# Remodelling a minibinder's interface with ribosomal protein eL30

The starting design is a 73-residue helical minibinder that rests three helices against eL30, a large ribosomal subunit protein from a Candidatus Diapherotrites archaeon. Nothing here is measured in a lab: both structures and outcomes come from computation.

Target: MDANIEIRRAVDTGKVLFGTRESEYSLKMGEGQILILPQNTPVLNVEMLTHVASLSNIPVYRFNGTALELGSVCGKPFVISSLLVLDQGKSKASELTNAPQAAAPEQVSEHNEDAPAKPKRARKKKAVAEDEEN

Starting design: QNYTDEQMAAFAESQLYQDYGDPEKMSKEELRGIIAVQKRNLAQIPDDDSEPSRDIRRDVRHNIAYLERLLAQ

Structure prediction before any mutation:
Amino acid sequence: MDANIEIRRAVDTGKVLFGTRESEYSLKMGEGQILILPQNTPVLNVEMLTHVASLSNIPVYRFNGTALELGSVCGKPFVISSLLVLDQGKSKASELTNAPQAAAPEQVSEHNEDAPAKPKRARKKKAVAEDEEN
Amino acid sequence: QNYTDEQMAAFAESQLYQDYGDPEKMSKEELRGIIAVQKRNLAQIPDDDSEPSRDIRRDVRHNIAYLERLLAQ
Repeated sequence: MDANIEIRRAVDTGKVLFGTRESEYSLKMGEGQILILPQNTPVLNVEMLTHVASLSNIPVYRFNGTALELGSVCGKPFVISSLLVLDQGKSKASELTNAPQAAAPEQVSEHNEDAPAKPKRARKKKAVAEDEEN
Repeated sequence: QNYTDEQMAAFAESQLYQDYGDPEKMSKEELRGIIAVQKRNLAQIPDDDSEPSRDIRRDVRHNIAYLERLLAQ
């Protein structure tokens, strides 16, 4: 399945909310089928939205691209830093996290050590979380 | 919380800035696009009397009006 096609189809045929505050509101109400966040959404926003989504059992898909690219996929001339799909319409957007790429553990899965927003993957260092730069 | 109208407006505008960038530096095409998505957001937010619903609708309406003033310049 092509994520870009499904995201655009959800925007065109379904119901979506653009923006962080709007997404937070709807997630807190337990509404939403999937939350889509690009790679450069500010870390604090990622942490807050992911936490609220988890309380409502709403999956989070990390779009493989920037907010500018997500805006382009949605047919918008501006960046989109948060997209909540309320109703996927004719798309398969709610299935994006069922695909191996989105649900894959990202091969680092060190969430278990420090829950704060993972700032950015420094790189694939062994023992990177061991209190020093090793 | 007990924020003044000016503080609530500043908060709403800061959220807009964070989501889309500086509206005062945007082209007319960008402004029209953001207004359209803000109106789409507003139409999809429940029209009930809950405090969270009233708060988010107020913020979105404020931002639409702000953007429309910029577009009209």

The binder's first helix hydrogen-bonds through Asp19 to target Thr20 and Ser81. Its second helix lies against target Phe18 and the loop carrying target Phe78, while its third meets target Arg21, Glu22 and Tyr25.

Each round alters the parent sequence, meaning the best design so far. Residues belong to the binder unless marked as the target's.

## Round 1: G33D and S53W

Set against the parent sequence, the G33D/S53W variant shows far inferior predicted binding. Gly33 in helix 2 grazes target Phe78, and Ser53 in helix 3 grazes target Tyr25. The variant cannot be placed reliably, so its contacts are unknown. A charge beside a phenyl ring could be costly, as could tryptophan's bulk.

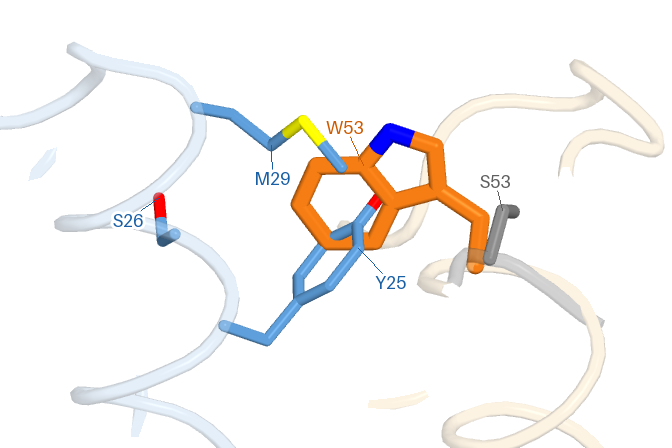
S53W near target Tyr25, Ser26 and Met29, overlaid on the parent's pose, with the old side chain gray, the new one orange and target residues blue. In every panel, a dashed line is a polar contact in that particular model; the discussion ignores those that don't recur across predictions.

## Round 2: Y20E and R40S

With Y20E and R40S, computed affinity declines steeply. In the parent, Tyr20 of helix 1 leans on target Phe78, and Arg40 of helix 2 hydrogen-bonds to the backbone of target Val11 and Gly14. No dependable complex emerges, plausibly because glutamate cannot replace an aromatic ring and serine lacks arginine's reach.

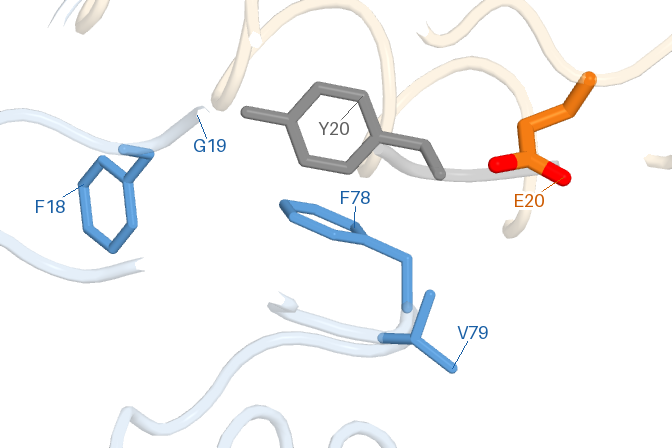
Y20E near target Phe18 and Phe78, overlaid on the parent's pose.

## Round 3: D19Y and E29L

D19Y and E29L greatly weaken the modelled association. Asp19 hydrogen-bonds to target Thr20 and Ser81, while Glu29 in helix 2 rests on target Pro77. The variant's position is uncertain, but a large ring seems unlikely to reproduce aspartate's compact polar fit.

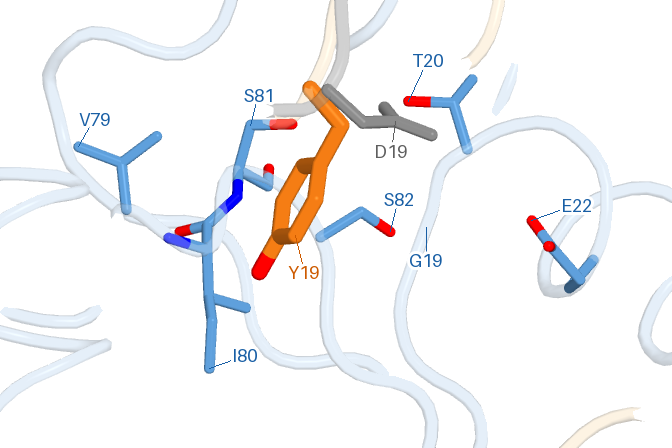
D19Y near target Thr20 and Ser81, overlaid on the parent's pose.

## Round 4: Q18N and D19F

The Q18N/D19F variant's predicted binding is much poorer than the parent's, with no trustworthy placement. Asparagine shortens Gln18, the helix 1 residue that hydrogen-bonds to target Asn45. Phenylalanine removes all side-chain hydrogen bonding at position 19, which may matter more.

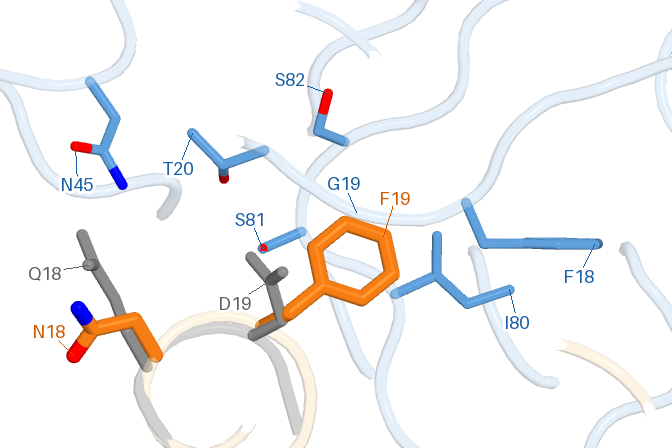
Q18N and D19F near target Thr20, Asn45 and Ser81, overlaid on the parent's pose.

## Round 5: Q18T and S53W

In silico, Q18T with S53W gives affinity on par with the parent's. Thr18 gives up the hydrogen bond to target Asn45. Trp53 spreads over target Tyr25, Ser26 and Met29, but Ile45 and Pro46 lose their hold on that tyrosine, so gains and losses may cancel. Since tryptophan can fit here, G33D becomes the likelier cause of the round 1 result.

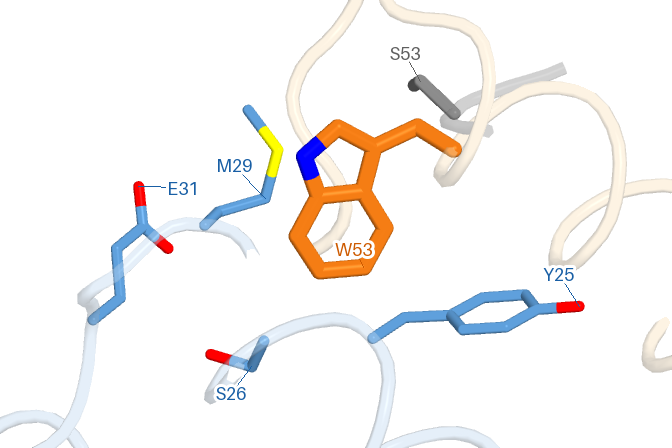
S53W beside target Tyr25, Ser26 and Met29.

## Round 6: G33N and V60Y

Together, G33N and V60Y sharply weaken the predicted association, leaving no credible arrangement. Gly33 only brushes target Phe78, as Val60 in helix 3 does target Glu22. Both replacements are much larger, and a light contact need not mean there is room to spare.

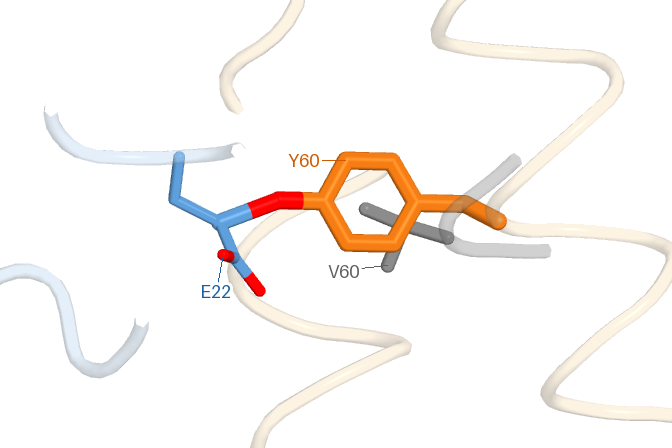
V60Y beside target Glu22.

## Round 7: E30R and I34N

Compared with the parent, the E30R/I34N variant has far inferior modelled binding and no settled position. In the parent's helix 2, Glu30 lies on target Pro77 and Ile34 on target Phe78. Reversing a charge and making a hydrophobic contact polar could each unsettle the grip on this loop.

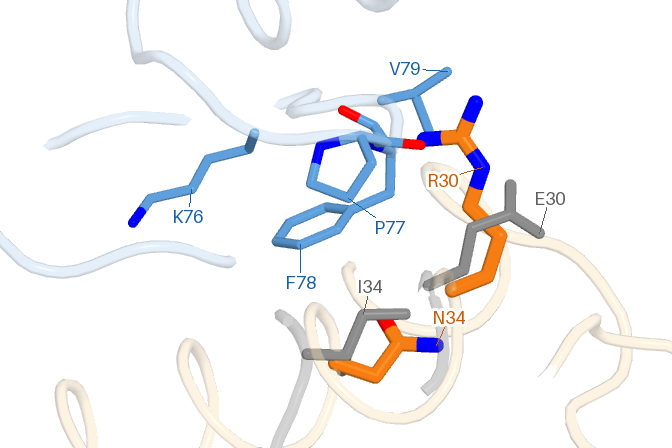
E30R and I34N near target Pro77 and Phe78, overlaid on the parent's pose.

## Round 8: F11L and I56V

With F11L and I56V, computed affinity improves. Phe11 in helix 1 lies against target Arg21, whereas Leu11 makes no consistent target contact. In helix 3, Val56 keeps isoleucine's contacts with target Arg21 and Tyr25 but drops the one with target Glu22.

These losses do not explain the gain, though smaller side chains might let the helices settle better: Tyr20 now also hydrogen-bonds to the backbone of target Phe18. Both changes enter the parent sequence.

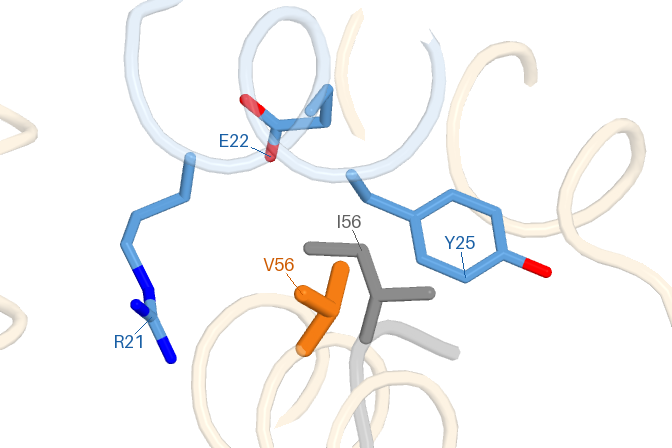
I56V beside target Arg21, Glu22 and Tyr25.

## Round 9: Y20W and Q44K

Y20W and Q44K greatly weaken the expected association, and the variant finds no convincing placement. Tyr20 contacts target Phe18 and Phe78, while Gln44 in helix 2 rests on target Leu17. Tryptophan is wider and lacks tyrosine's hydroxyl, and lysine adds a charge near a nonpolar side chain.

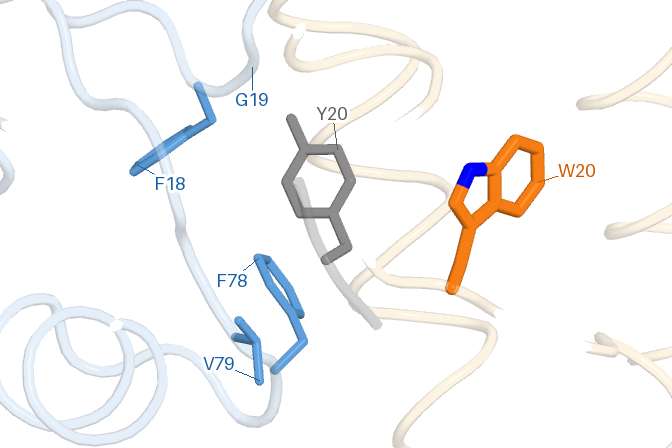
Y20W near target Phe18 and Phe78, overlaid on the parent's pose.

## Round 10: Y20W and D59M

The Y20W/D59M variant falls far below the parent in predicted binding, again without a reliable complex. Neutral methionine cannot keep the salt bridge from Asp59 in helix 3 to target Arg21. Still, Y20W recurs from round 9, suggesting that aromatic character alone is not enough at position 20.

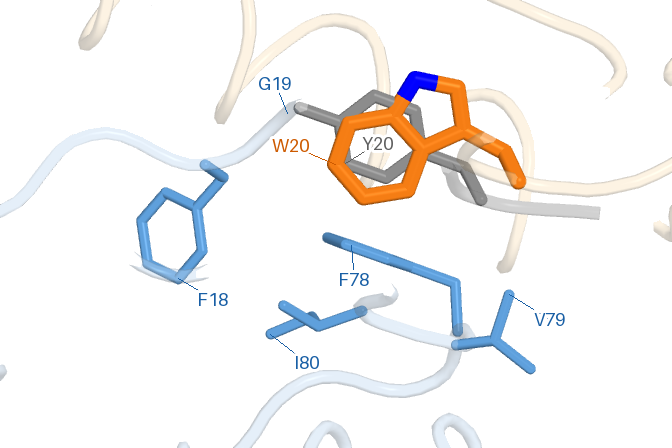
Y20W beside target Phe18, Phe78 and Ile80.

## Round 11: D19K and Y20V

In silico, affinity drops steeply with D19K and Y20V. Asp19 sits near the like-charged target Glu22, so lysine might seem a better match. However, it cannot accept hydrogen bonds as aspartate does, and valine removes the neighbouring ring from target Phe18 and Phe78. The new contacts cannot be determined.

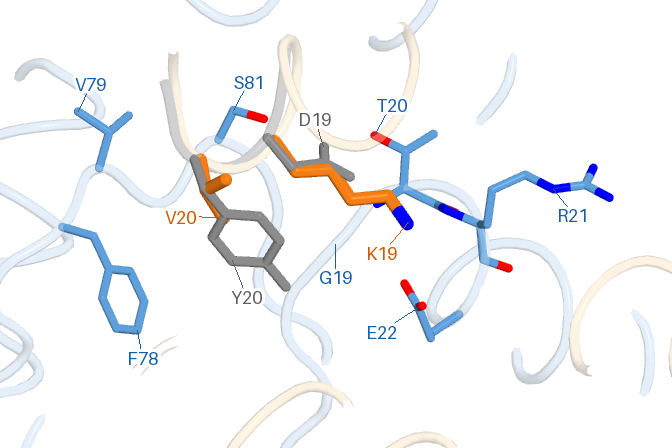
D19K and Y20V near target Thr20, Glu22 and Phe78, overlaid on the parent's pose.

## Round 12: Q38L and N41D

Q38L and N41D leave the modelled association much weaker and the binder's position unresolved. In helix 2, Gln38 skims target Glu22, while Asn41 touches it and hydrogen-bonds to the backbone of target Phe18. Aspartate loses the amide's hydrogen-bond donor and would probably repel that glutamate.

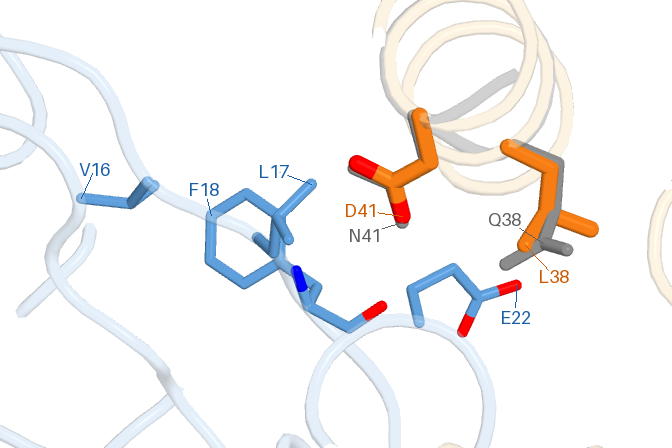
Q38L and N41D near target Phe18 and Glu22, overlaid on the parent's pose.

## Round 13: E29V and Q44M

Set against the parent, the E29V/Q44M variant shows far poorer predicted binding, with no dependable placement. Glu29 now just grazes target Pro77, and Gln44 rests on target Leu17, so these contacts explain little. Valine's low helix propensity or the loss of glutamine's amide may contribute.

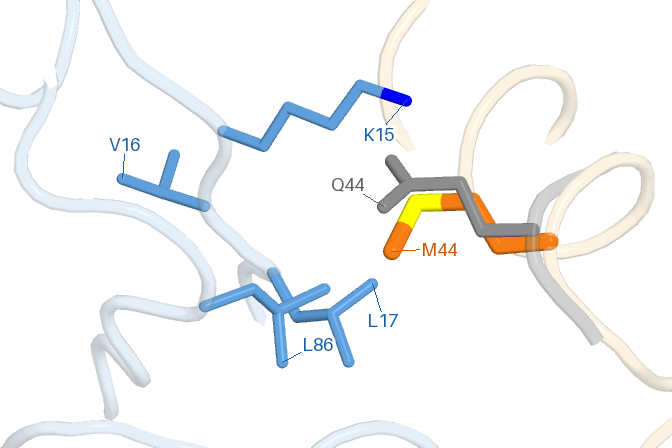
Q44M near target Val16 and Leu17, overlaid on the parent's pose.

## Round 14: D19L and V37F

Computed affinity declines sharply with D19L and V37F, and no clear complex forms. Leucine resembles aspartate in shape but cannot make its side-chain hydrogen bonds. Val37 in helix 2 already meets target Phe18, where a full ring may crowd the interface.

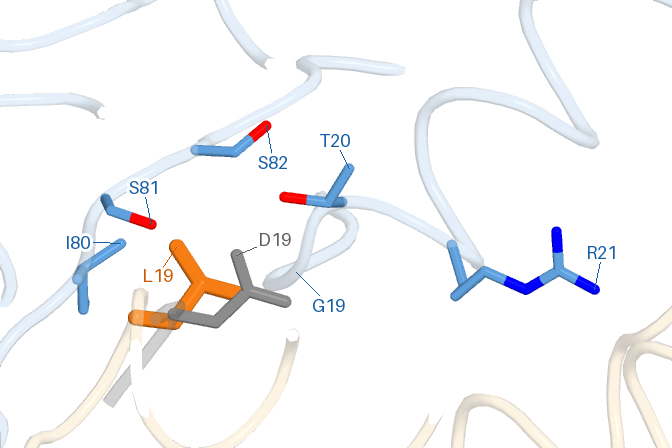
D19L near target Thr20 and Ser81, overlaid on the parent's pose.

## Round 15: D19T and V56L

D19T and V56L strongly weaken the predicted association, leaving the contacts unknown. Threonine is polar, but may be too short to bridge target Thr20 and Ser81. Leucine also branches differently from valine, which could disturb the fit against target Arg21 and Tyr25.

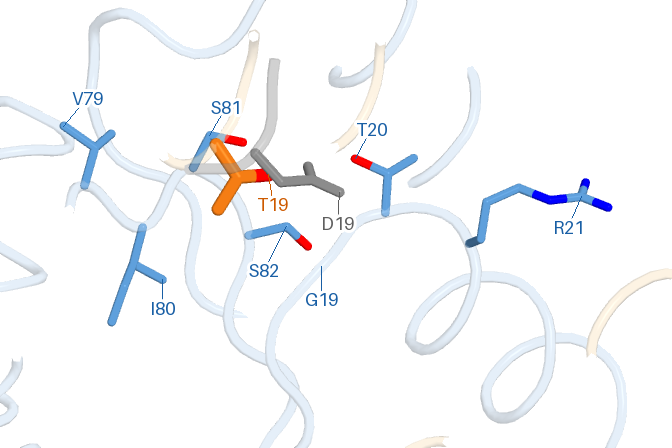
D19T near target Thr20 and Ser81, overlaid on the parent's pose.

## Round 16: V37I and V60I

The V37I/V60I variant surpasses the parent in predicted binding. Where Val37 touches only target Phe18, Ile37 also reaches target Lys76 and Phe78, restoring contacts seen in the starting design. Ile60 stays against target Glu22, and Asp19 gains a backbone hydrogen bond to target Ser81.

One extra carbon at each site may fill space while preserving the branched shape, although their separate effects are unknown. Both changes join the parent sequence.

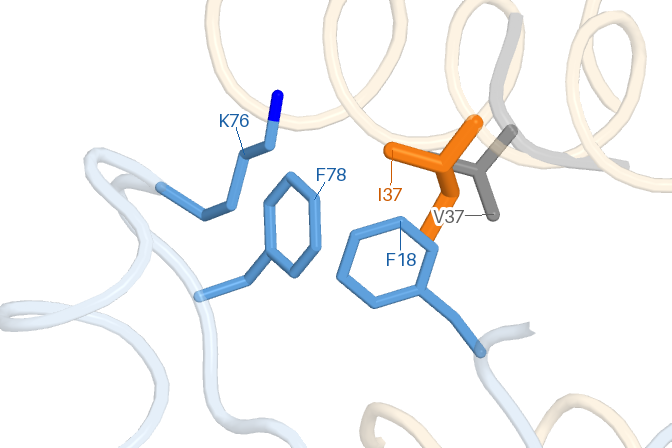
V37I beside target Phe18, Lys76 and Phe78.

## Round 17: G33S and S50L

In silico, affinity declines with G33S and S50L. Ser33 meets target Phe78 more fully than glycine does, and Leu50, in a loop previously without steady contact at that position, brushes target Met29. Tyr20 gains target Ile80, but Val56 loses target Arg21. Even a small side chain at position 33 may shift how the binder sits.

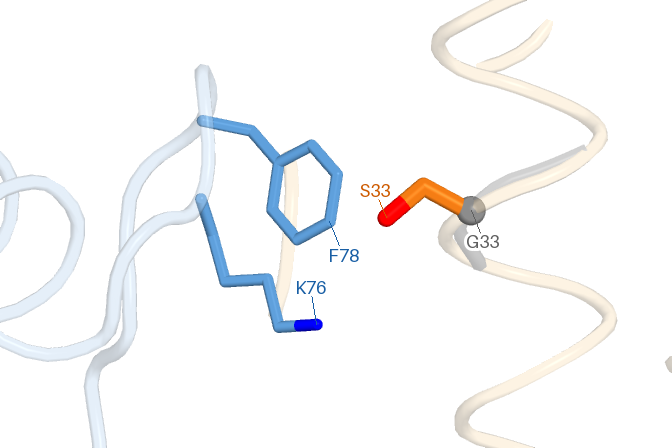
G33S beside target Lys76 and Phe78, with the parent overlaid on the variant's pose.

## The resulting design

The best design is the round 16 variant, carrying F11L, V37I, I56V and V60I. It is predicted to bind better than the start, with a confidently modelled interface.

Final design: QNYTDEQMAALAESQLYQDYGDPEKMSKEELRGIIAIQKRNLAQIPDDDSEPSRDVRRDIRHNIAYLERLLAQ

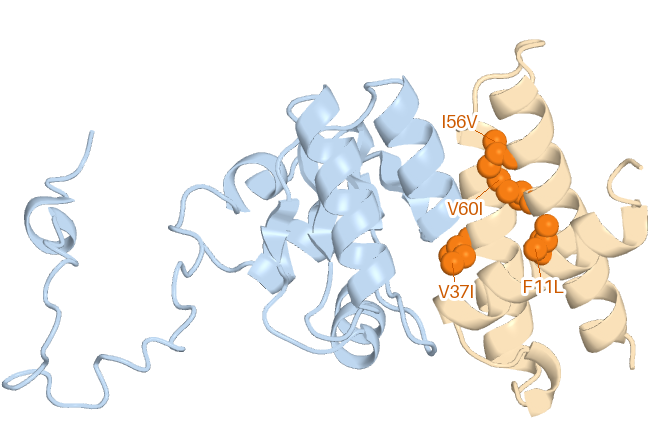
The final complex, with the target pale blue, the binder pale orange and changed side chains as orange spheres.

## What this target wants from a binder

Every change comes in a pair, so preferences at single positions are inferences. Around target Phe18 and Phe78, the predictions favor tyrosine at position 20, branched hydrophobic side chains at 34 and 37, and glycine at 33, with Glu30 on target Pro77. Along target Arg21, Glu22 and Tyr25, they favor compact Val56 and Ile60, an acid at 59 for the salt bridge, and Ile45 and Pro52 against the tyrosine.

They also favor keeping the polar anchors: Asp19 at target Thr20 and Ser81, and Arg40, Asn41 and Gln44 along the target backbone from Val11 to Phe18.

The predictions argue against replacing Asp19 or Tyr20, adding a side chain at 33, placing an acid at 41, or putting rings at 37 or 60. Both predicted gains come from modest swaps between hydrophobic residues that leave the polar anchors in place.